# A nanobody against eIF1, one side chain at a time

The surface this nanobody covered on the insect translation initiation factor eIF1 was a patch of β-sheet, bordered by loops and by stretches near both ends of the target chain. It offered a mixture of hydrophobic side chains, glutamines and arginines. The binder met it with its three variable loops (CDR1, CDR2 and CDR3) and part of its framework.

Target sequence: MSIQNLNTFDPFADAIKGADDDVQDGLVHIRIQQRNGRKTLTTVQGLSAEYDLKKIVRACKKEFACNGTVIEHPEYGEVLQLQGDQRENICQWLTKSGLAKPDQLKVHGF

Starting nanobody: QVQLQESGGGLVQAGGSLRLSCAVSGSFFGINSTDWYRQAPGKQRELVASLITGGSPRYADSVKGRFTITRDNAKNTVYLQMNSLKPEDTAVYYCHAWIELSESEPIPVDYWGQGTQVTVSS

A model of the two together, with the target as the first chain:
Amino acid sequence: MSIQNLNTFDPFADAIKGADDDVQDGLVHIRIQQRNGRKTLTTVQGLSAEYDLKKIVRACKKEFACNGTVIEHPEYGEVLQLQGDQRENICQWLTKSGLAKPDQLKVHGF
Amino acid sequence: QVQLQESGGGLVQAGGSLRLSCAVSGSFFGINSTDWYRQAPGKQRELVASLITGGSPRYADSVKGRFTITRDNAKNTVYLQMNSLKPEDTAVYYCHAWIELSESEPIPVDYWGQGTQVTVSS
């Protein structure tokens, strides 16, 4: 599985523009986090503001049989958070649902 | 405020080695992940190595077996050991970290270093 994509995430742009712009680069960032050495969480960042993320999280919780929530972040906007390593599941689900194209998804940590 | 500072870049002969360091300083709760990226002139930036806290290191195919990412948690410093360097490894190398700023913040924040030049001569 290849690491996708550095090609569309420009750290220079972020470093240069940091005060004005967050990671809103047209990509959907899919990452995992581990809080204090405890459970793994999957975050999904950059979904279009036109989508109802509460409906999306509800569908994902049912489909993946996991916990999930939507978190408002002052810099990133609404962020979807799912329990467990759901990177593959959410990538497939977003593509199948037509909410993101494969080339819009950046999966971190591979 | 969090800052990432790379060091250890420079000019090296093909077949040689360099060790890059990225010191993470400032006020924060924890580091969730650290990565090394590189960008050669006229090319798109690529992920080189990634280390998620609690996970195993991951590498781009082009550097597997030659590069090693490690982290010293006591010093909040991440390293990239680069061995058997090739002219194709010439690039500006960037440190990236996804950092929890406080215990109460649910989503970590991205930070980038300014980059360090690595030049491998033939």

Residues are numbered sequentially along each chain, without an antibody numbering scheme. Every structure and every effect on binding described here was computed, not measured. Each variant was compared with the parent sequence, meaning the best design up to that point.

## The middle of CDR3 and the flank of CDR2

The mutation p.Ser104Asp is worth a look, because it left predicted binding about where it was. Neither serine nor aspartate at this CDR3 position made a lasting contact with the target. The pose shifted and binder Glu105 lost its backbone hydrogen bond to target Arg35, apparently at little cost. The starting sequence remained the parent.

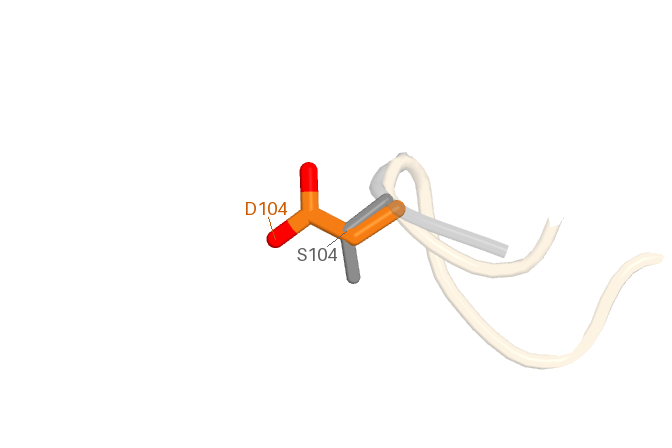
The site of p.Ser104Asp, with the old side chain in gray and the new one in orange; target residues, blue in these close-ups, are too distant to be drawn here. Only one of the repeated predictions is pictured each time, with dashes for its possible hydrogen bonds; the text follows the consensus of the predictions, so the two can differ.

From what the model says, p.Arg58Val likely enhanced binding. The CDR2 arginine had rested against Phe110, the target's final residue, whereas valine lay against both Gly109 and Phe110. A compact hydrophobic side chain may suit this nonpolar tail better than a long, charged one. As the pose adjusted, binder Tyr94 gained contact with target Pro11, binder Gln39 left target Phe12, and binder Glu105 and Pro106 lost backbone hydrogen bonds to target Arg35 and Gln33, respectively. The variant became the parent.

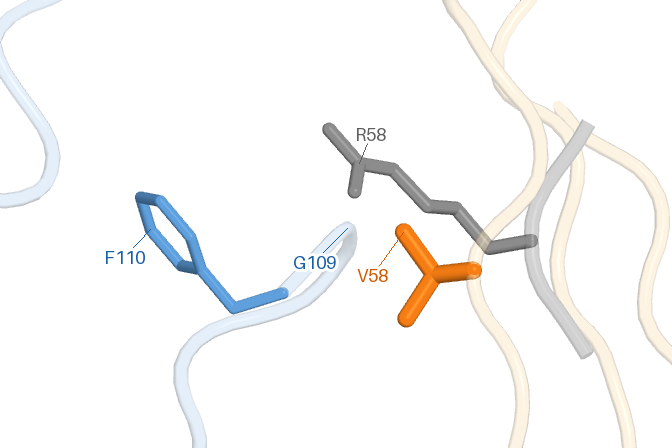
The mutation p.Arg58Val beside target Gly109 and Phe110.

## Around target Gln33 to Arg35

Looking at p.Phe29Ala, the predicted binding verdict was strongly unfavorable. The CDR1 phenylalanine had lain against target Arg35, and with alanine the complex could not be modelled reliably. Aromatic rings pair well with arginine side chains, and a methyl group offers little of that surface, although the ring may also have supported its own loop. Phe29 stayed.

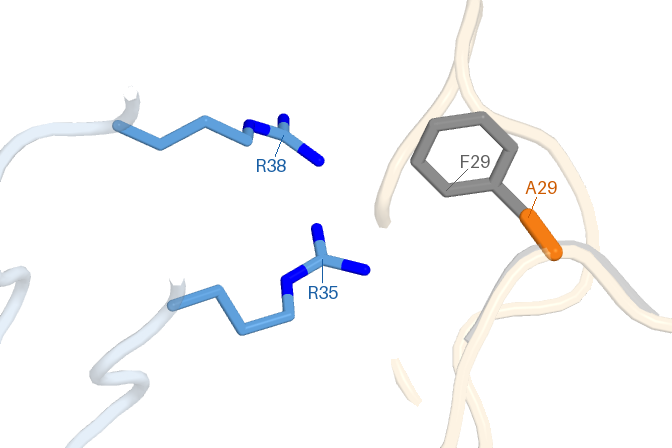
The mutation p.Phe29Ala, laid onto the parent's pose, with target Arg35 and Arg38.

Once p.Pro108Thr was introduced, the nanobody became a much weaker binder in the prediction. The CDR3 proline had sat against target Gln33, and the threonine variant found no convincing placement. Proline restricts the backbone, so it plausibly held this stretch in a shape that fitted the target's sheet. The mutation was discarded.

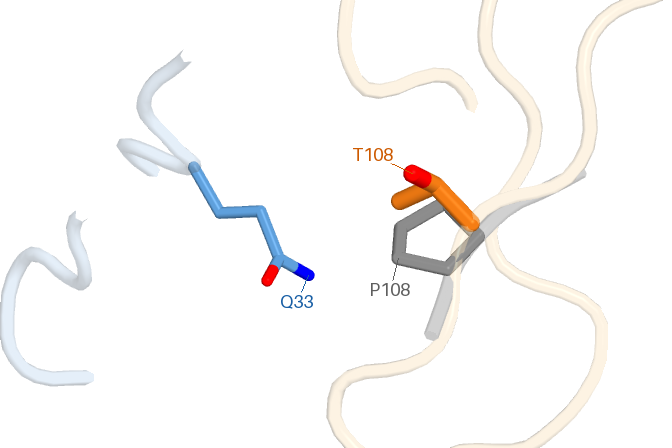
The mutation p.Pro108Thr, laid onto the parent's pose, with target Gln33.

Here p.Gly30Tyr raised predicted binding. Glycine at this CDR1 position had no persistent contact, but tyrosine hydrogen-bonded to the backbone of target Gln34 and leaned on target Arg35. A ring carrying a hydroxyl seems well matched to a loop that presents both a polar backbone and an arginine. Although the pose moved and binder Tyr94 lost target Pro11, Tyr30 joined Val58 in the parent sequence.

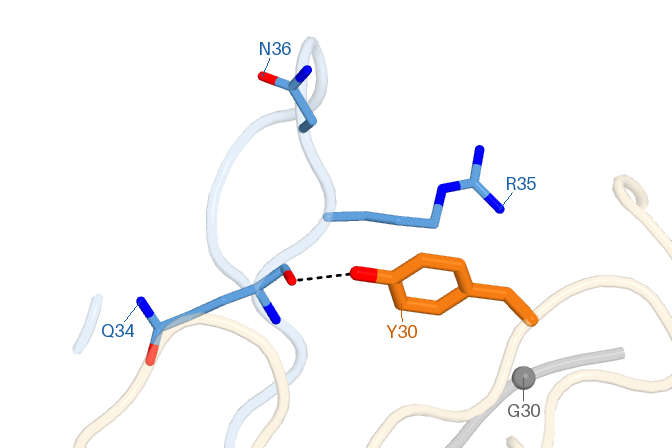
The mutation p.Gly30Tyr with target Gln34, Arg35 and Asn36.

## CDR2 and CDR1 along the target's strand and loop

The small change p.Ile52Val deserves a look, because it impaired modelled binding. The CDR2 isoleucine had bridged target Ile32 and Gly109. Valine, shorter by one carbon, reached only Ile32 in a shifted pose. The extra length probably let the binder engage the strand and the tail together, and Ile52 was kept.

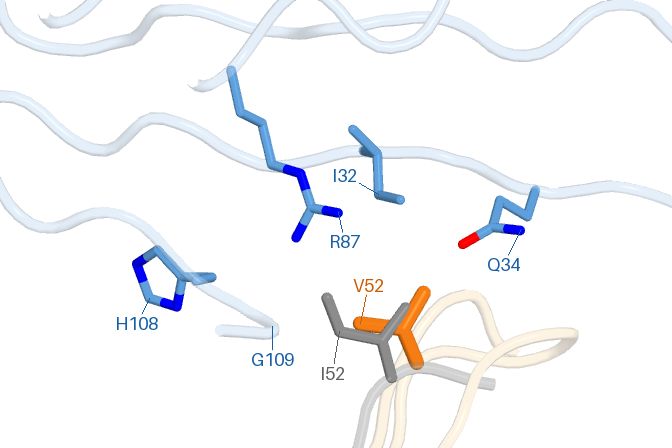
The mutation p.Ile52Val among target Ile32, Gln34, Arg87, His108 and Gly109.

According to the model, p.Gly54His likely had little effect on binding. The CDR2 glycine had only grazed target Gln34, while histidine pressed against Gln34 and Arg35 and hydrogen-bonded to Asn36. However, the pose shifted and binder Trp112, in the framework, lost target Phe12. A local gain may have been offset across the interface, so the parent was unchanged.

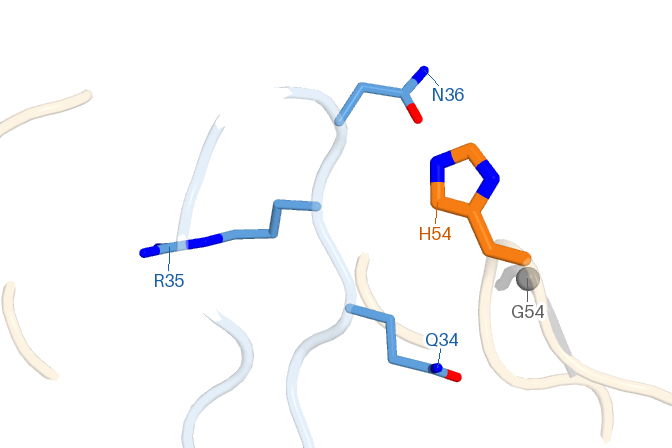
The mutation p.Gly54His with target Gln34, Arg35 and Asn36.

For p.Tyr30Ser, the computed binding verdict was very unfavorable. No dependable complex emerged once the tyrosine that engaged target Gln34 and Arg35 was gone. Serine retains a hydroxyl but lacks the ring and the reach. That cannot be the whole explanation, since glycine had been tolerated here without either. Tyr30 remained.

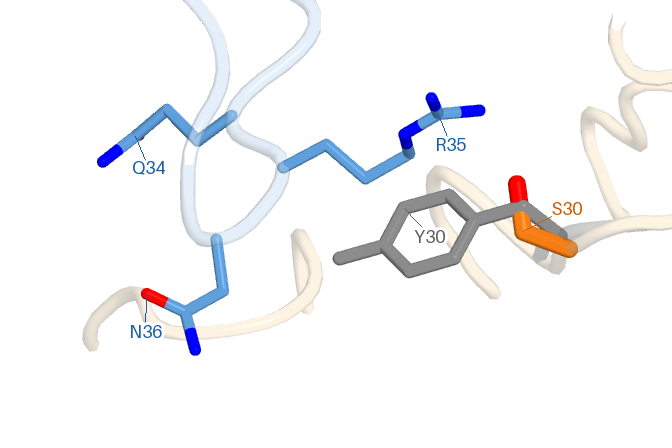
The mutation p.Tyr30Ser, laid onto the parent's pose, with target Gln34, Arg35 and Asn36.

With p.Phe29Asp in place, the nanobody was expected to be a far weaker binder, and its position on the target was uncertain. In this parent, the phenylalanine merely brushed target Arg38, which hardly explains so large a loss. Aspartate might seem a natural partner for the nearby arginines, yet it fared as poorly as alanine. Together, the two variants suggested that the ring's bulk helped organize CDR1, and it was retained.

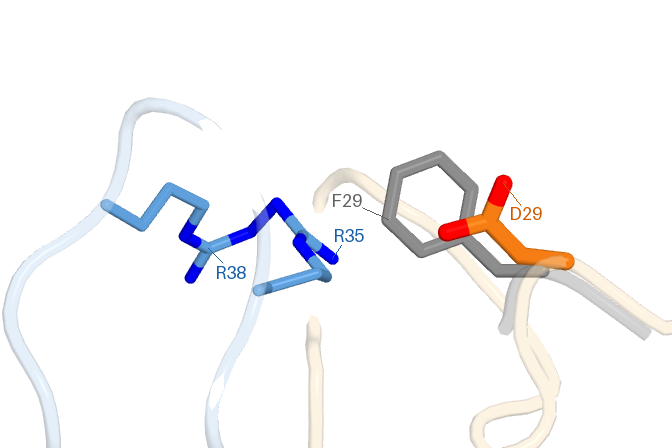
The mutation p.Phe29Asp, laid onto the parent's pose, with target Arg35 and Arg38.

## The sheet face and the target's tail

Here p.Asp110Tyr sharply lowered predicted binding. This CDR3 aspartate had formed a salt bridge with target Arg31 and hydrogen-bonded to target Tyr76, including through the backbone. The tyrosine variant gave no trustworthy arrangement. A large neutral ring cannot replace the charge pairing and probably fitted this polar site badly, so Asp110 stayed.

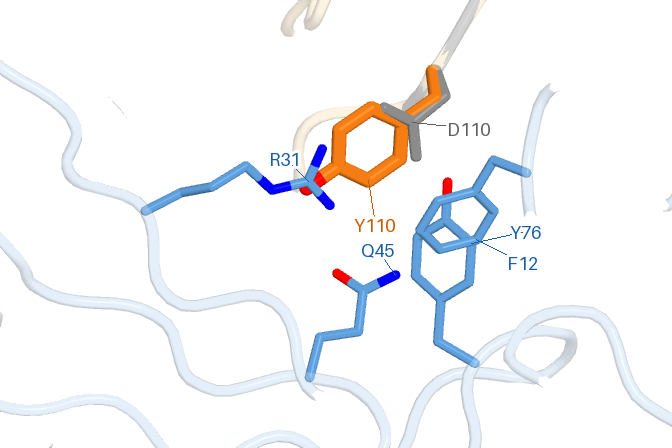
The mutation p.Asp110Tyr, laid onto the parent's pose, with target Phe12, Arg31, Gln45 and Tyr76.

The swap p.Ile107Leu is worth examining, because it scarcely moved predicted binding. The CDR3 isoleucine had nestled among target Ile71, His73, Tyr76 and Val79. Leucine, in an adjusted pose, kept only His73 and Val79. The patch seemed to accept either shape of a similarly sized hydrophobic side chain, but with no clear gain the parent kept isoleucine.

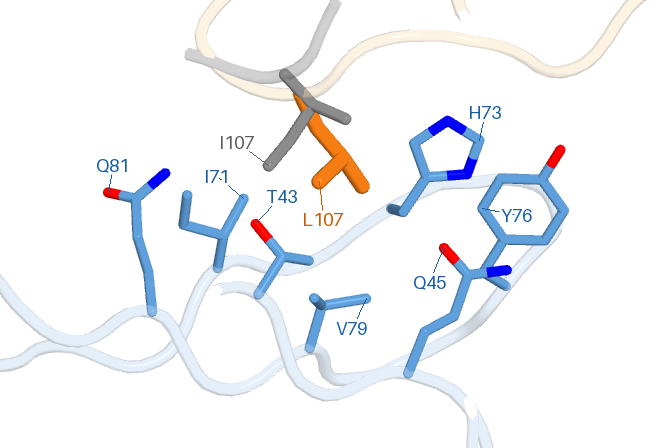
The mutation p.Ile107Leu near target Ile71, His73, Tyr76 and Val79.

From the modelling, p.Val58Pro likely diminished binding. Proline touched target Gly109 and Phe110 just as valine had, so the contacts alone did not account for the result. The pose did shift, and proline's constrained backbone, which lacks an amide hydrogen, may have distorted this part of the binder. Val58 was retained.

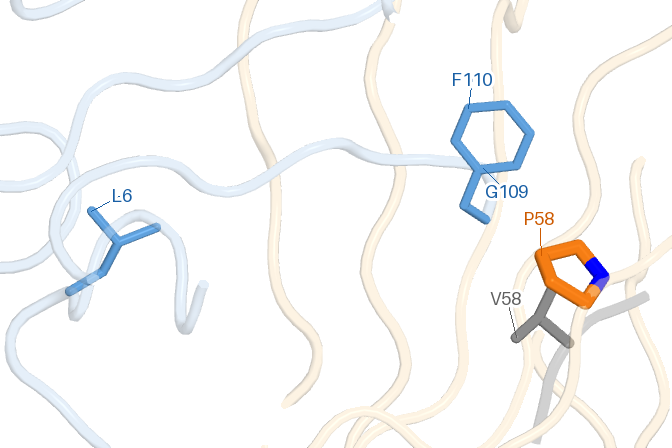
The mutation p.Val58Pro with target Leu6, Gly109 and Phe110.

## Side chains near the target's arginines

Looking at p.Glu103Phe, the predicted verdict on binding was heavily unfavorable, with no credible docking of the variant. The CDR3 glutamate had been only marginally in touch with target Arg38, so no specific lost contact explained the outcome. Its negative charge may have suited the basic surroundings, or a bulky hydrophobic ring may have upset the loop. Glu103 stayed.

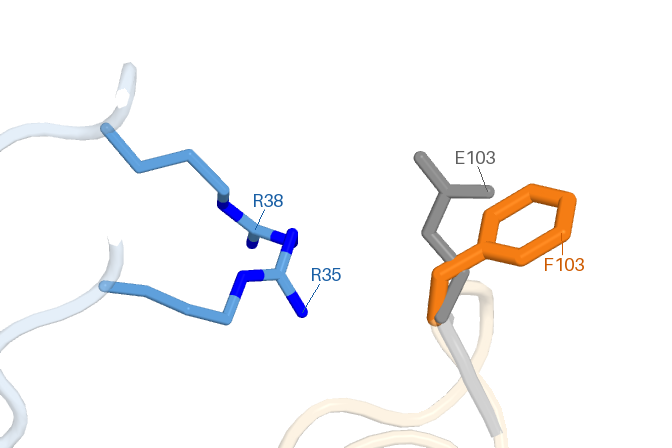
The mutation p.Glu103Phe, laid onto the parent's pose, with target Arg35 and Arg38.

Once p.Glu100Gln was introduced, the nanobody became a tighter binder by prediction. The CDR3 glutamate had made a hydrogen bond to target Gln33 and a salt bridge to target Arg35, whereas glutamine only skimmed both. Meanwhile, the pose shifted and binder Thr53 gained a backbone hydrogen bond to target Gln34. Giving up the salt bridge may have allowed a better seating of CDR2, or avoided the cost of stripping water from a charged group. Gln100 was carried into the parent sequence.

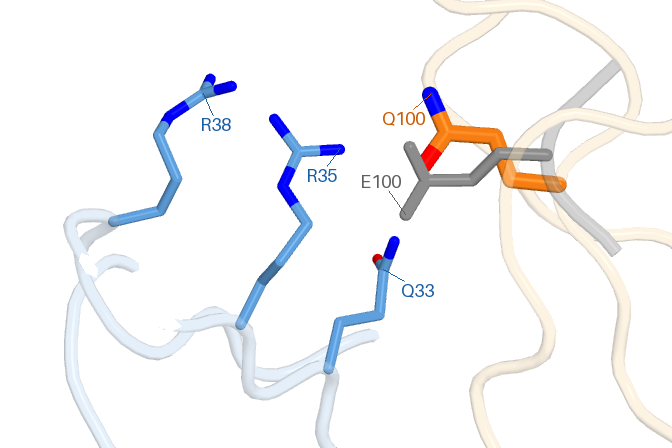
The mutation p.Glu100Gln with target Gln33, Arg35 and Arg38.

Here p.Asp110Arg greatly lowered computed binding, leaving no well-defined complex. It removed the aspartate that engaged target Arg31 and Tyr76 and put a positive charge where it would probably be repelled by Arg31. Since neutral tyrosine had also fared badly, loss of the small acidic side chain was the likeliest common cause. Asp110 was again kept.

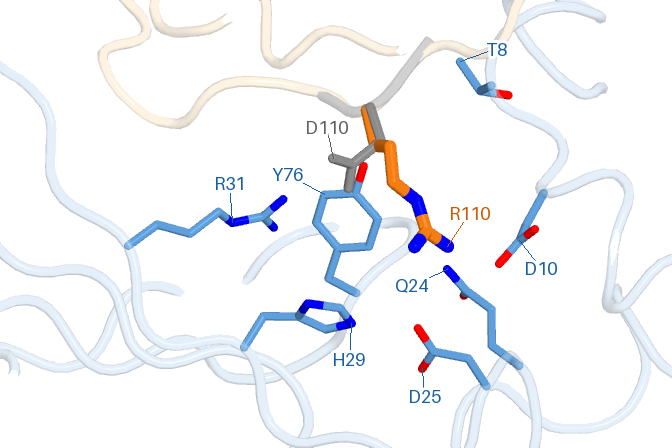
The mutation p.Asp110Arg, laid onto the parent's pose, with target residues including Asp10, His29, Arg31 and Tyr76.

The mutation p.Tyr30Val merits a look, because it severely impaired predicted binding. The binder adopted a different pose, in which valine had no stable contact to replace tyrosine's hold on target Gln34 and Arg35. Across the residues tried here, tyrosine appeared to pay its way through contacts and glycine perhaps got by on flexibility, while serine and valine offered neither. The parent kept Tyr30.

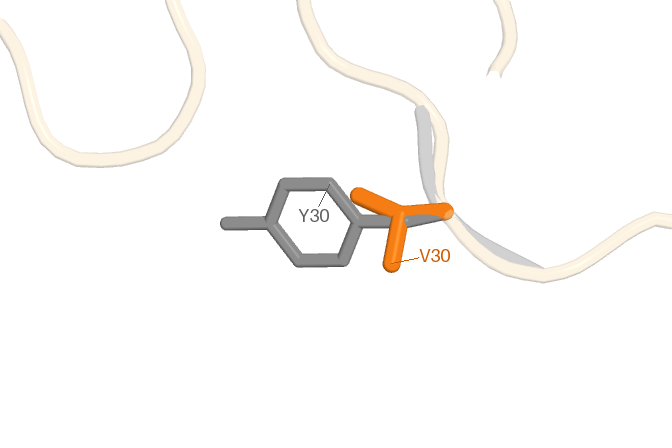
The site of p.Tyr30Val, with the parent binder laid onto the variant's pose and no target residue near enough to be drawn.

## What this eIF1 surface wants

The best design overall was p.Gly30Tyr+p.Arg58Val+p.Glu100Gln. It was predicted to bind far better than the starting nanobody, and its interface was modelled with confidence.

Final nanobody: QVQLQESGGGLVQAGGSLRLSCAVSGSFFYINSTDWYRQAPGKQRELVASLITGGSPVYADSVKGRFTITRDNAKNTVYLQMNSLKPEDTAVYYCHAWIQLSESEPIPVDYWGQGTQVTVSS

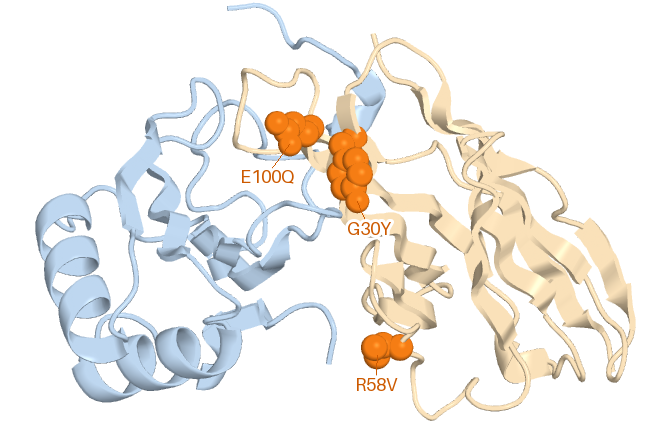
The whole final complex, with the target in pale blue, the binder in pale orange and the side chains that differ from the start as orange spheres.

The predictions favored aromatic residues in CDR1, with binder Phe29 and Tyr30 against target Arg35 and the tyrosine also reaching the backbone of target Gln34. In CDR2 they favored branched hydrophobic side chains: Ile52 spanning target Ile32 and Gly109, and Val58 against the target's tail. In CDR3 they favored Pro108 at target Gln33, isoleucine or leucine at 107 beside target His73 and Val79, and Asp110 paired with target Arg31 and Tyr76. Binder Trp98 and Pro106 on the sheet, and the framework contacts with target Phe12 and Lys106, also belonged to the interface but were never varied.

The predictions argued against small side chains at binder position 29, serine or valine at 30, shortening Ile52, proline at 58 and threonine at 108. Acidic residues had to be judged by position. The models disfavored tyrosine or arginine in place of Asp110 and phenylalanine in place of Glu103, yet preferred neutral glutamine at 100, even at the price of a salt bridge.